# Redesigning a minibinder for a Kazal-like protein from Enterococcus faecium

Our target is a Kazal-like domain-containing protein from Enterococcus faecium, or possibly one domain of it. The site spans loops and strands where aromatic side chains lie among charged ones, and a 93-residue minibinder meets it with an N-terminal loop and two helices.

Target: MFSNRECFWGRYQIPINQFNQKHCWPPTYIRCDCSELAKHQYCRKNGHYYDTYIWQCSNCRNQYRLIKGTTNFEKIK

Starting binder: GPETEKIDMVGLSVARLAQILVEMLEDPINRYLELMLEAESPGERRSIARELEIHVRANARNVAKLAKASKAEEREIFRLAMRRIRRKWRARQ

Here is the predicted structure of the unmutated complex.
């Protein structure tokens, strides 16, 4: 369902108040339900990188999406 | 999984905060430097570098907020972070 999660930029845990701050990059990782880290996914298109705002855990394959305008994540897979 | 650290930024020097900022953003910084290496023209490269700078400035504000830093300190954090990033760029060429 929807939840706040521990968020990280690189190895550093940082409190995340809002993701809608202009020009800020999304956190690199969020804490997965399995206790490992889910990594933010990006895609490369037309010679550029685009942030998807989807995190996927390599351990359990769960996926999470940031609910726009909030600091809550929903599990989507 | 990767080792993580909870950090209290209050009281850290601007030099240490700039170091942390670049470490936090290592992944996207490396992606932008890769784009700069692949740029087909100096104009394209400059545009990519400008975008990188805009993102670093925004994240420097976040670090400054967490550190309860002044506006002057925020500007210095940004300046020192960009200096570190330019060194990374020079080393890649």
């Amino acid at each position: 369902m929807f939840s706040n999660r521990e968020c990280f930029w690189g190895r550093y845990q940082i409190p995340i108040n809002q993701f809608n701050q202009k020009h800020c990059w999304p956190p690199t990782y969020i804490r997965c339900d399995c206790s490992e880290l889910a990594k933010h996914q990006y895609c490369r298109k037309n010679g550029h990188y685009y942030d998807t705002y989807i995190w996927q855990c390599s351990n359990c394959r769960n996926q999470y999406r940031l609910i726009k305008g909030t600091t809550n994540f929903e599990k989507i897979k | 999984g990767p080792e993580t650290e909870k950090i209290d930024m209050v009281g850290l020097s601007v030099a240490r905060l700039a170091q942390i900022l670049v470490e936090m953003l290592e992944d996207p910084i490396n992606r932008y430097l890769e784009l700069m290496l692949e740029a087909e023209s100096p104009g394209e490269r400059r545009s990519i570098a400008r975008e990188l700078e805009i993102h670093v400035r925004a994240n420097a504000r976040n670090v400054a907020k967490l550190a309860k830093a002044s506006k002057a300190e925020e500007r210095e954090i940004f300046r020192l972070a960009m200096r570190r990033i330019r060194r990374k760029w020079r080393a890649r060429q």

Every structure here is computed, and every outcome reflects a prediction about the interface rather than a measurement. Changes are always made to the binder, and the partners a binder residue touches are always the target's.

## H55R

Binder His55, in the second helix, hydrogen-bonds to target Trp25 and the His23 backbone. How does H55R compare with the starting design?

It is predicted to outperform it and becomes the best design so far. Arginine keeps the backbone bond, lies against Trp25 and adds a salt bridge to target Asp51, so its reach and charge probably explain the gain.

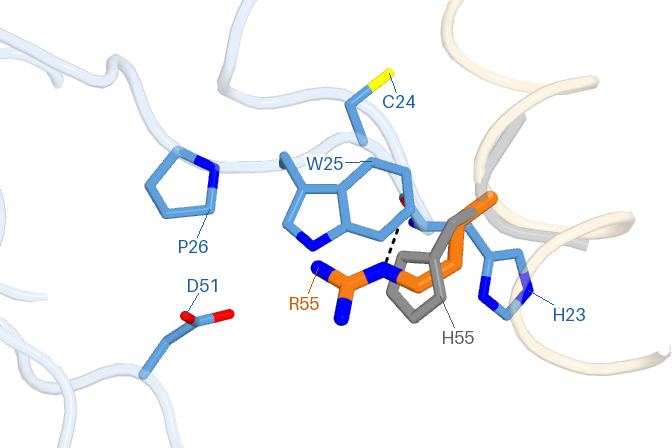
H55R, with the old side chain gray, the new one orange, and target residues including His23, Trp25 and Asp51 blue. The close-ups each come from a single predicted structure, whose polar contacts are dashed; the text counts only contacts that most of the models share.

## L25W, P28V and R55K

Binder Leu25 and Pro28, in the first helix, join Arg55 around target Trp25. Does a variant with L25W, P28V and R55K gain or lose affinity?

It is predicted to lose affinity, and is set aside. All three still touch Trp25, but lysine misses Asp51 and the His23 backbone, hinting that charge alone cannot replace arginine's branched tip.

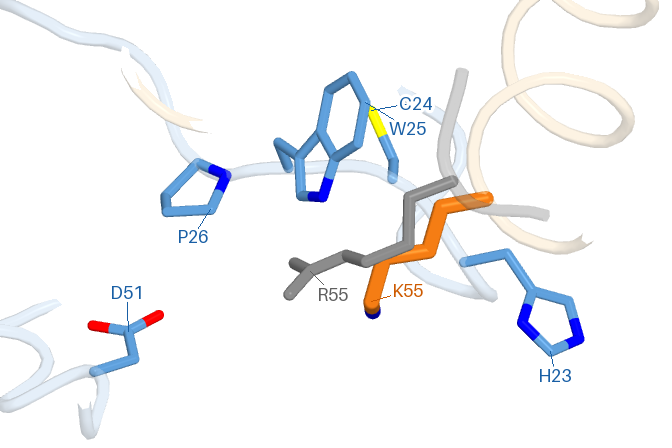
R55K beside target His23, Trp25 and Asp51.

## D27G, L35F and L66F

In the first helix, binder Asp27 pairs with target Lys39 and Leu35 touches His48 and Tyr49; in the second, Leu66 meets Pro15 and Gln18. Do D27G, L35F and L66F compromise recognition?

Yes, predicted recognition suffers. Gly27 loses the salt bridge, Phe35 trades His48 for Tyr42, and Phe66 keeps the same partners. Glycine may also loosen the helix.

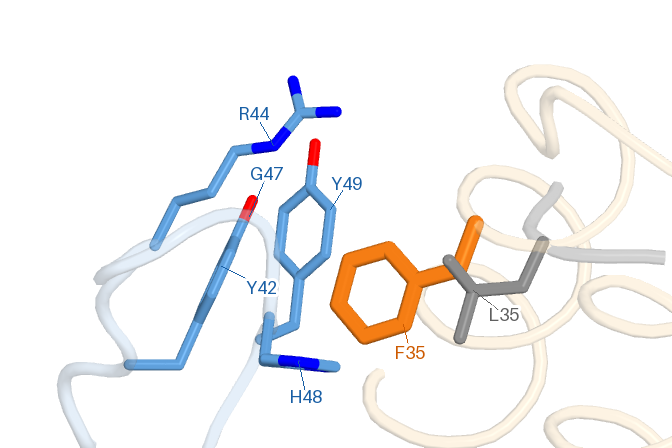
L35F beside target Tyr42, His48 and Tyr49.

## I7V, P28V and E34Y

Binder Ile7, in the loop, touches target Tyr12, Pro28 rests on Trp25, and first-helix Glu34 hydrogen-bonds to Tyr49. Are I7V, P28V and E34Y bad news for binding?

Yes, predicted binding falls sharply. Both valines keep the old partners, but Tyr34 finds no steady contact, and binder Leu52 leaves Trp25. Replacing proline might also reshape the backbone, though the effects cannot be separated.

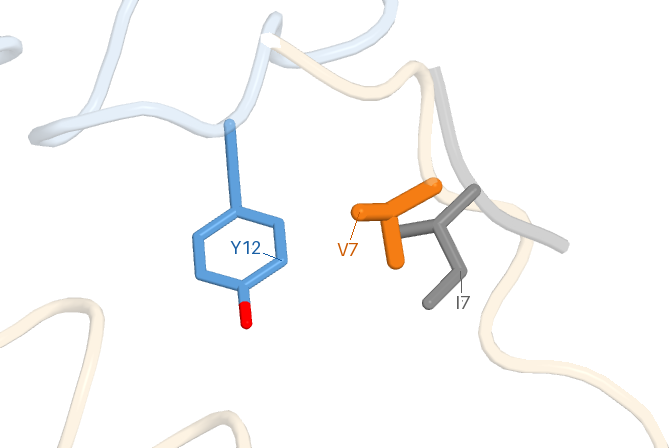
I7V near target Tyr12, with the old binder laid onto the new pose.

## M24E, R31F and N59L

In the first helix, binder Met24 touches target Trp9 and Tyr12, and Arg31 meets Tyr42, Tyr49 and Asp51. Asn59, in the second, hydrogen-bonds to the Trp25 backbone. What do M24E, R31F and N59L do to the bound state?

The modelled complex is greatly destabilised. Phe31 retains only Tyr49, and Leu59 loses the hydrogen bond. Glu24 pairs with target Arg11 while binder Glu5 and Glu23 lose their bridges to it, suggesting that the new acid competes with its neighbours.

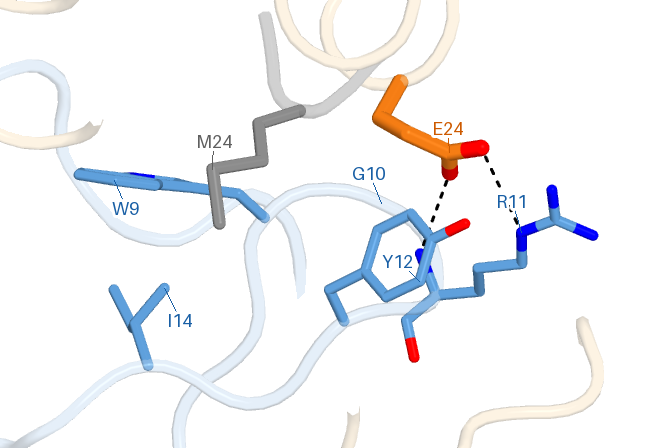
M24E beside target Trp9, Arg11 and Tyr12.

## L25H, D27E and N62H

Binder Leu25 touches target Trp25, Asp27 pairs with Lys39, and second-helix Asn62 meets Trp9 and the Gln18 backbone. How do L25H, D27E and N62H fare against the best design so far?

The variant is predicted to outperform it, and all three changes carry forward. His25 spans Trp9 and Trp25, Glu27 keeps the salt bridge, and His62 only grazes Cys24. Binder Ile7 also gains a backbone hydrogen bond with Gln13. A ring touching both tryptophans may help, but the earlier L25W variant had that too, so it cannot be the whole story.

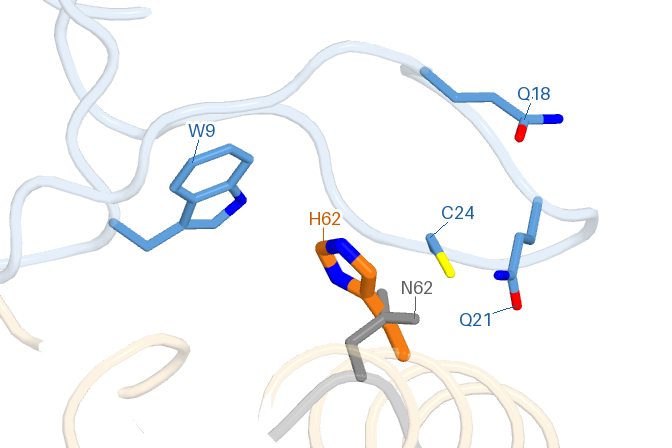
N62H beside target Trp9, Gln18 and Cys24.

## E27L, N59D and L66I

Binder Glu27 pairs with target Lys39, Asn59 now hydrogen-bonds to the backbone at His23 and Trp25, and Leu66 touches Ile14. Should affinity rise or fall with E27L, N59D and L66I?

It is expected to fall. Leu27 exchanges the salt bridge for contact with Thr28, Ile66 shifts to Gln18 and Phe19, and Asp59 loses the backbone bonds. Aspartate lacks asparagine's hydrogen-bond donor, which may contribute.

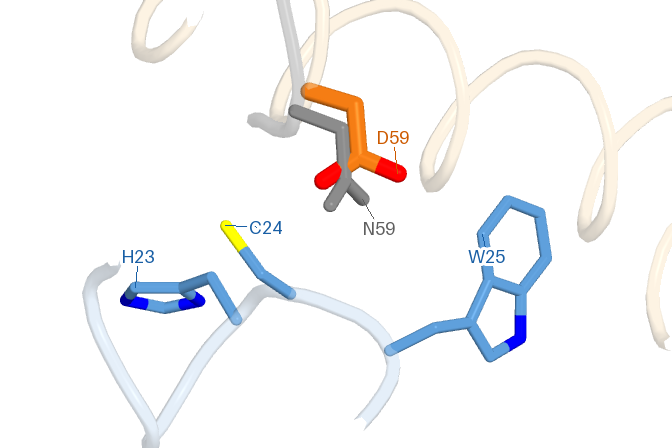
N59D beside target His23, Cys24 and Trp25.

## R31V, Y32E and E44H

Binder Arg31 lies against target Tyr42 and Tyr49 and pairs with Asp51. Its neighbour Tyr32 touches Trp25, while second-helix Glu44 has no steady partner. Do R31V, Y32E and E44H compromise recognition?

No, predicted recognition improves, making this the best design so far. Val31 gives up the salt bridge but nestles against Tyr42, Arg44 and Tyr49. Glu32 meets Tyr49, and His44 reaches His48 and hydrogen-bonds to the Gly47 backbone. Smaller side chains may let the first helix settle closer, although no single change can take the credit.

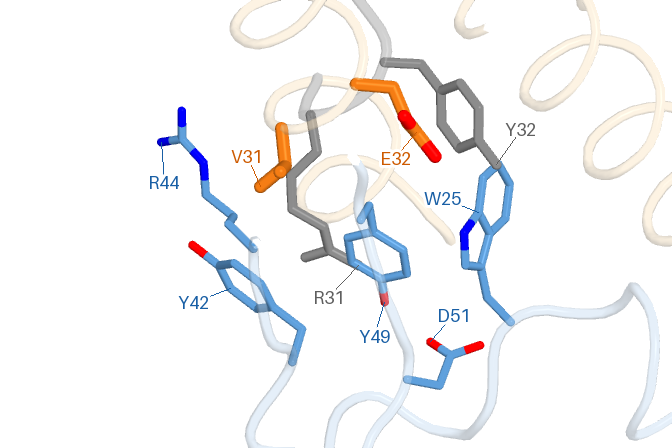
R31V and Y32E beside target Trp25, Tyr42, Arg44 and Tyr49.

## E3M, K6T and E38V

In the binder's loop, Glu3 brushes target Arg11 and Lys6 touches Gln13; in its first helix, Glu38 pairs with Arg44. Do E3M, K6T and E38V spell trouble?

Yes, predicted binding suffers. Met3 and Thr6 make only glancing contact, and Val38 has no steady partner. The missing salt bridge to Arg44 is the likeliest cost.

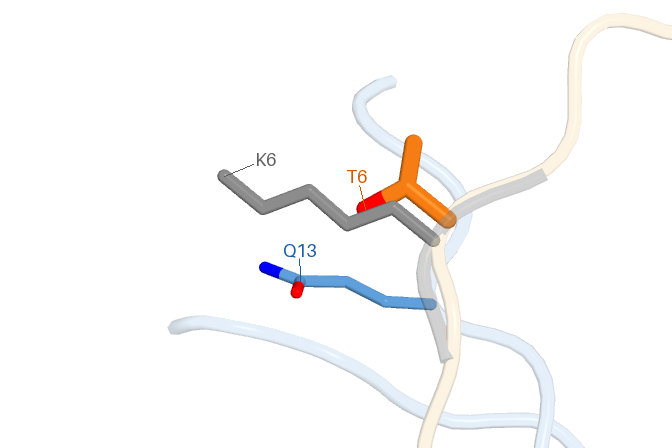
K6T beside target Gln13.

## I48V

Binder Ile48, in the second helix, just skims target Gly47 and His48. How does I48V affect the bound state?

The modelled complex is about as stable as before, and isoleucine stays. Valine skims the same residues, so the lost methyl group probably contributes little.

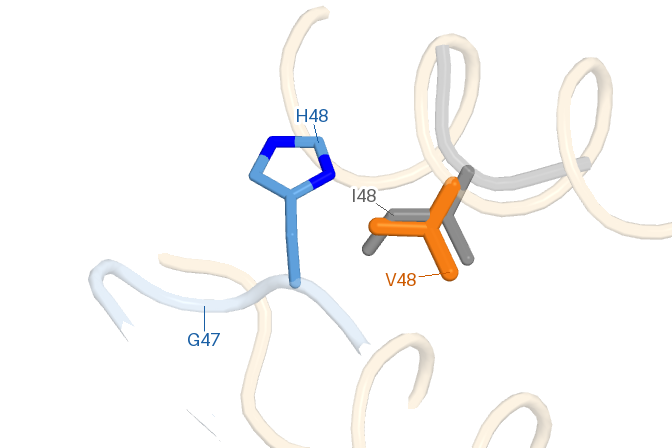
I48V beside target Gly47 and His48.

## E3L, I20M and R55Y

Binder Glu3 brushes target Arg11, first-helix Ile20 touches Tyr12, and Arg55 lies along His23 and Trp25 while pairing with Asp51. How does a variant with E3L, I20M and R55Y compare?

It is predicted to underperform the best design so far. Leu3 and Met20 keep the old partners, and Tyr55 touches both rings but cannot form the salt bridge. As with lysine, losing Asp51 is a plausible cause.

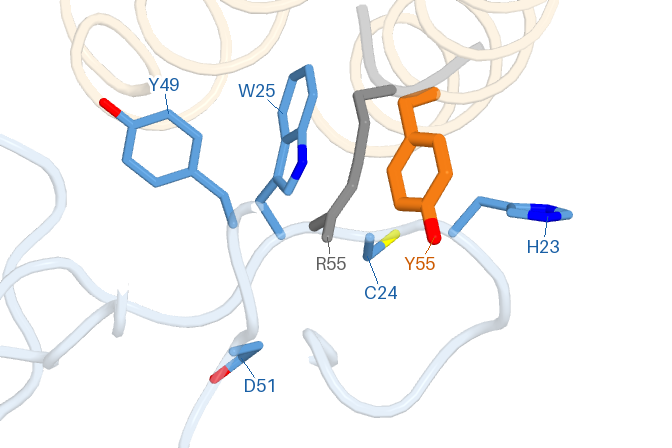
R55Y beside target His23, Trp25 and Asp51.

## P2R, L35A and E38D

Binder Pro2, in the loop, touches target Tyr29 and Leu37. Leu35 covers Arg44 and Gly47 through Tyr49, and Glu38 pairs with Arg44. Is affinity gained or lost with P2R, L35A and E38D?

The prediction is a loss. Arg2 adds a hydrogen bond to Tyr29 and Asp38 keeps the salt bridge, but Ala35 scarcely reaches Tyr49. Alanine is probably too small to cover this patch.

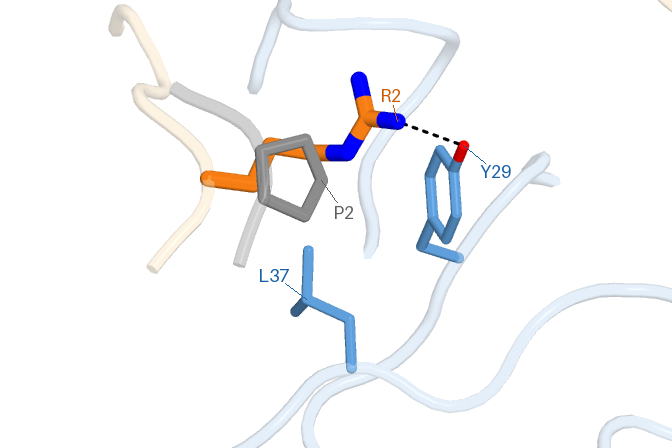
P2R beside target Tyr29 and Leu37.

## E51D

Binder Glu51, in the second helix, hydrogen-bonds to target His48. Does E51D compromise recognition?

No, predicted recognition is essentially unaffected, and glutamate stays. The shorter aspartate only brushes His48, suggesting that this hydrogen bond is worth little.

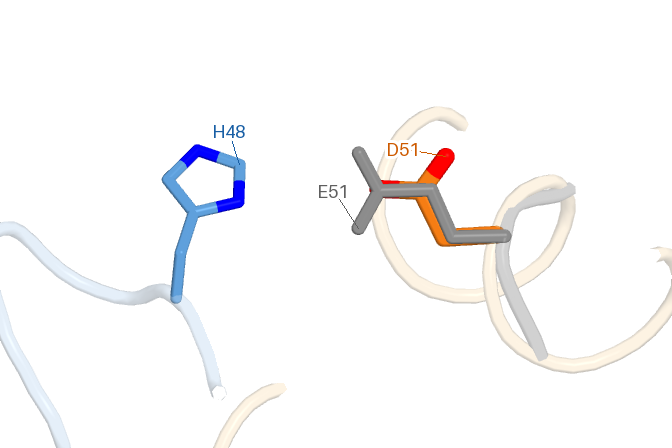
E51D beside target His48.

## T4D, E32Y and I48F

Binder Thr4, in the loop, rests on target Phe8 and Arg11, Glu32 touches Tyr49, and Ile48 skims Gly47 and His48. Are T4D, E32Y and I48F bad news?

Yes, predicted binding drops steeply. Asp4 leaves its old partners for a salt bridge with the target's Arg31, Tyr32 adds Trp25, and Phe48 grazes Gly47. Binder Pro28 loses Tyr49 and Leu35 loses His48, so the added bulk may disturb how the helices sit.

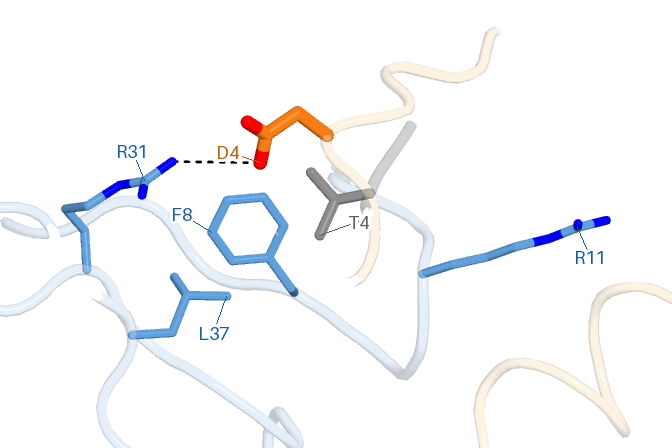
T4D among target Phe8, Arg11, Arg31 and Leu37.

## K6N, E23Y and V31W

Binder Lys6 touches target Gln13, first-helix Glu23 pairs with Arg11 and hydrogen-bonds to Tyr12, and Val31 meets Tyr42, Arg44 and Tyr49. What happens to the bound state with K6N, E23Y and V31W?

It is predicted to be strongly destabilised. Asn6 disengages, Tyr23 keeps contact without the polar bonds, and Trp31 loses Arg44. Lost charge pairing at Arg11 and crowding at binder position 31 are both plausible causes.

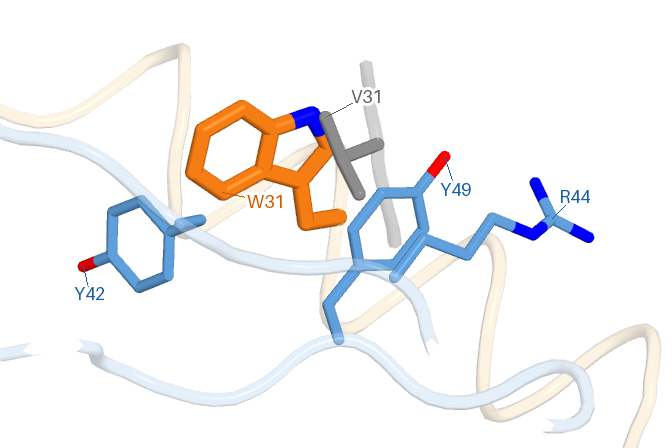
V31W beside target Tyr42, Arg44 and Tyr49.

## M24W

Binder Met24 lies among target Trp9, Tyr12 and Ile14, with a backbone hydrogen bond to Gly10. How does M24W measure up?

It is predicted to fall far short of the best design so far. Trp24 loses Ile14 and the backbone bond, while binder Ile20 leaves Tyr12 and Glu23 loses its bridge to Arg11. This change stands alone, so the effect is its own: the rigid ring probably cannot fit where flexible methionine does.

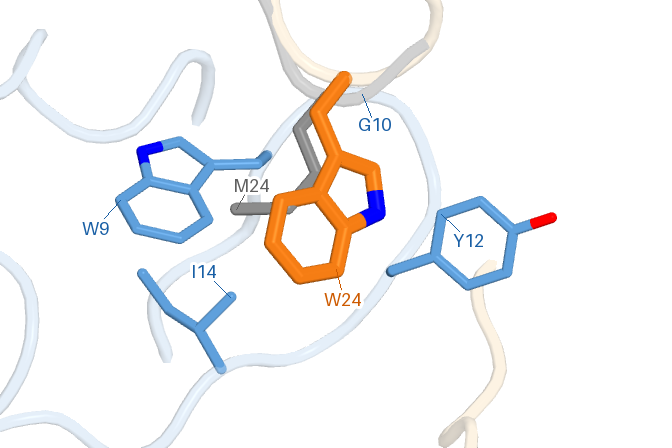
M24W among target Trp9, Gly10, Tyr12 and Ile14.

## E3A, T4V and E32R

Binder Glu3 brushes target Arg11, Thr4 touches Phe8 and Arg11, and Glu32 meets Tyr49. Which way does affinity move with E3A, T4V and E32R?

Computed affinity goes down. Ala3 and Val4 keep the old contacts and Arg32 adds Trp25, but binder Val31 loses Arg44 and His44 leaves Gly47. The long, positive arginine may shift the fit nearby.

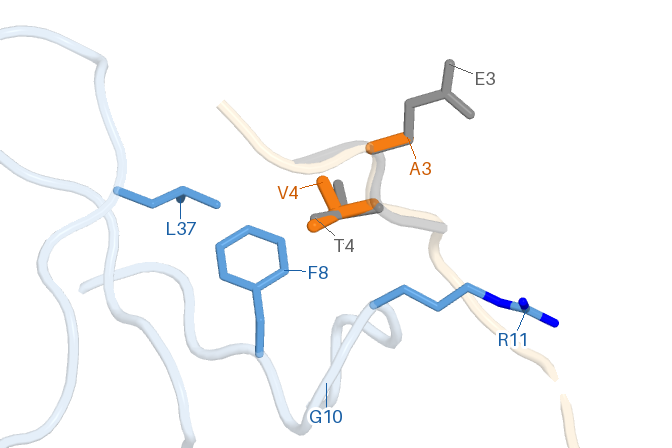
T4V and E3A beside target Phe8, Gly10, Arg11 and Leu37.

## E23Q, E32Q and E51L

Binder Glu23 engages target Arg11 and Tyr12, Glu32 touches Tyr49, and Glu51 hydrogen-bonds to His48. Does removing their charges with E23Q, E32Q and E51L compromise recognition?

Yes, predicted recognition is badly compromised. Gln23 keeps the hydrogen bond but loses the salt bridge, Gln32 hardly reaches Tyr49, and Leu51 disengages. Since E51D gives up the His48 bond at little cost, the Arg11 bridge is a stronger suspect, along with the overall loss of negative charge.

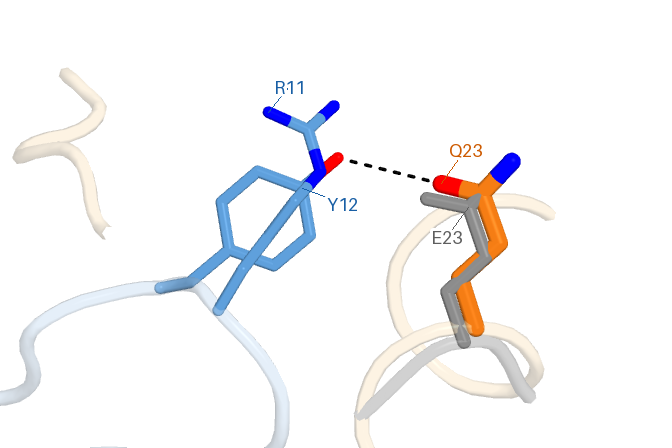
E23Q beside target Arg11 and Tyr12.

## E32H, H44D and I54R

Binder Glu32 touches target Tyr49, His44 meets Gly47 and His48, and second-helix Ile54 rests on His23. Are E32H, H44D and I54R bad news for binding?

No, predicted binding is about the same, though the changes are not kept. His32 adds Trp25, Asp44 disengages, and Arg54 only grazes His23. The lost contacts may be minor, or His32 may compensate; the contacts alone do not settle it.

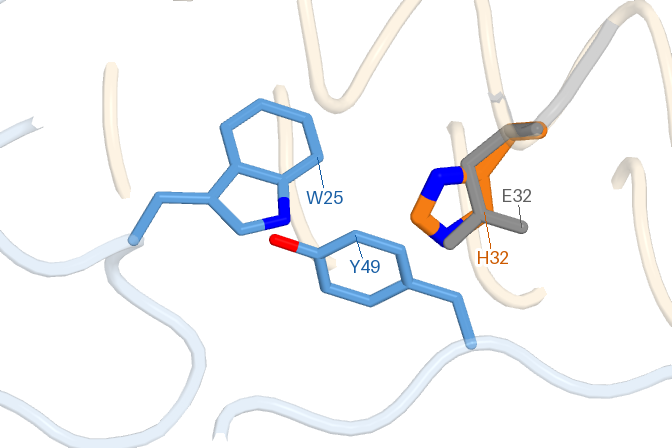
E32H beside target Trp25 and Tyr49.

## The resulting design

The best design overall carries H55R, L25H, D27E, N62H, R31V, Y32E and E44H. It is predicted to bind far better than the starting design, and its interface is modelled with confidence.

Final binder: GPETEKIDMVGLSVARLAQILVEMHEEPINVELELMLEAESPGHRRSIARELEIRVRANARHVAKLAKASKAEEREIFRLAMRRIRRKWRARQ

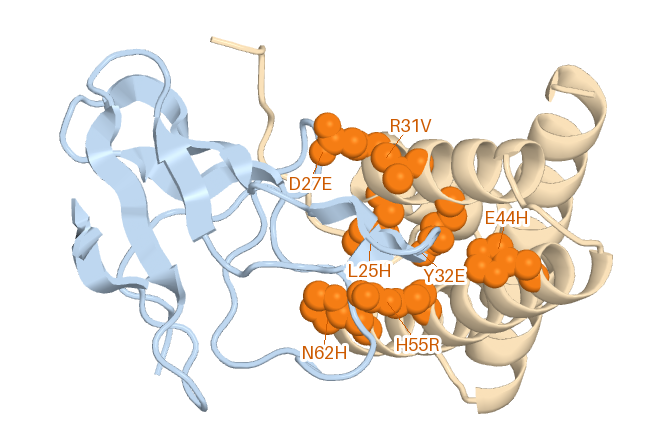
The whole final complex, with the target pale blue, the binder pale orange and side chains that differ from the start as orange spheres.

## What does this target want from a binder?

At the target loop from Trp9 to Ile14, the predictions favor a flexible hydrophobic side chain at binder position 24, with Ile7 and Ile20 against Tyr12 and acids at positions 5 and 23 facing Arg11. Around target Trp25, they favor arginine at binder position 55, which both covers the ring and reaches Asp51, supported by the binder's His25, Pro28 and Asn59.

Along the target's strands, they favor a compact side chain at binder position 31 and leucine at 35, with acids at 27 for target Lys39 and at 34 and 38 for target Arg44. Binder positions 48 and 51 tolerate slight shortening, and 44 and 54 may also have some freedom.

The case for Met24 and Arg55 rests on single changes, while the other preferences are inferred from combinations. On that footing, the predictions argue against bulk or charge at binder position 24, large rings at 31, alanine at 35, and removing the acids that face the target's Arg11, Lys39 and Arg44.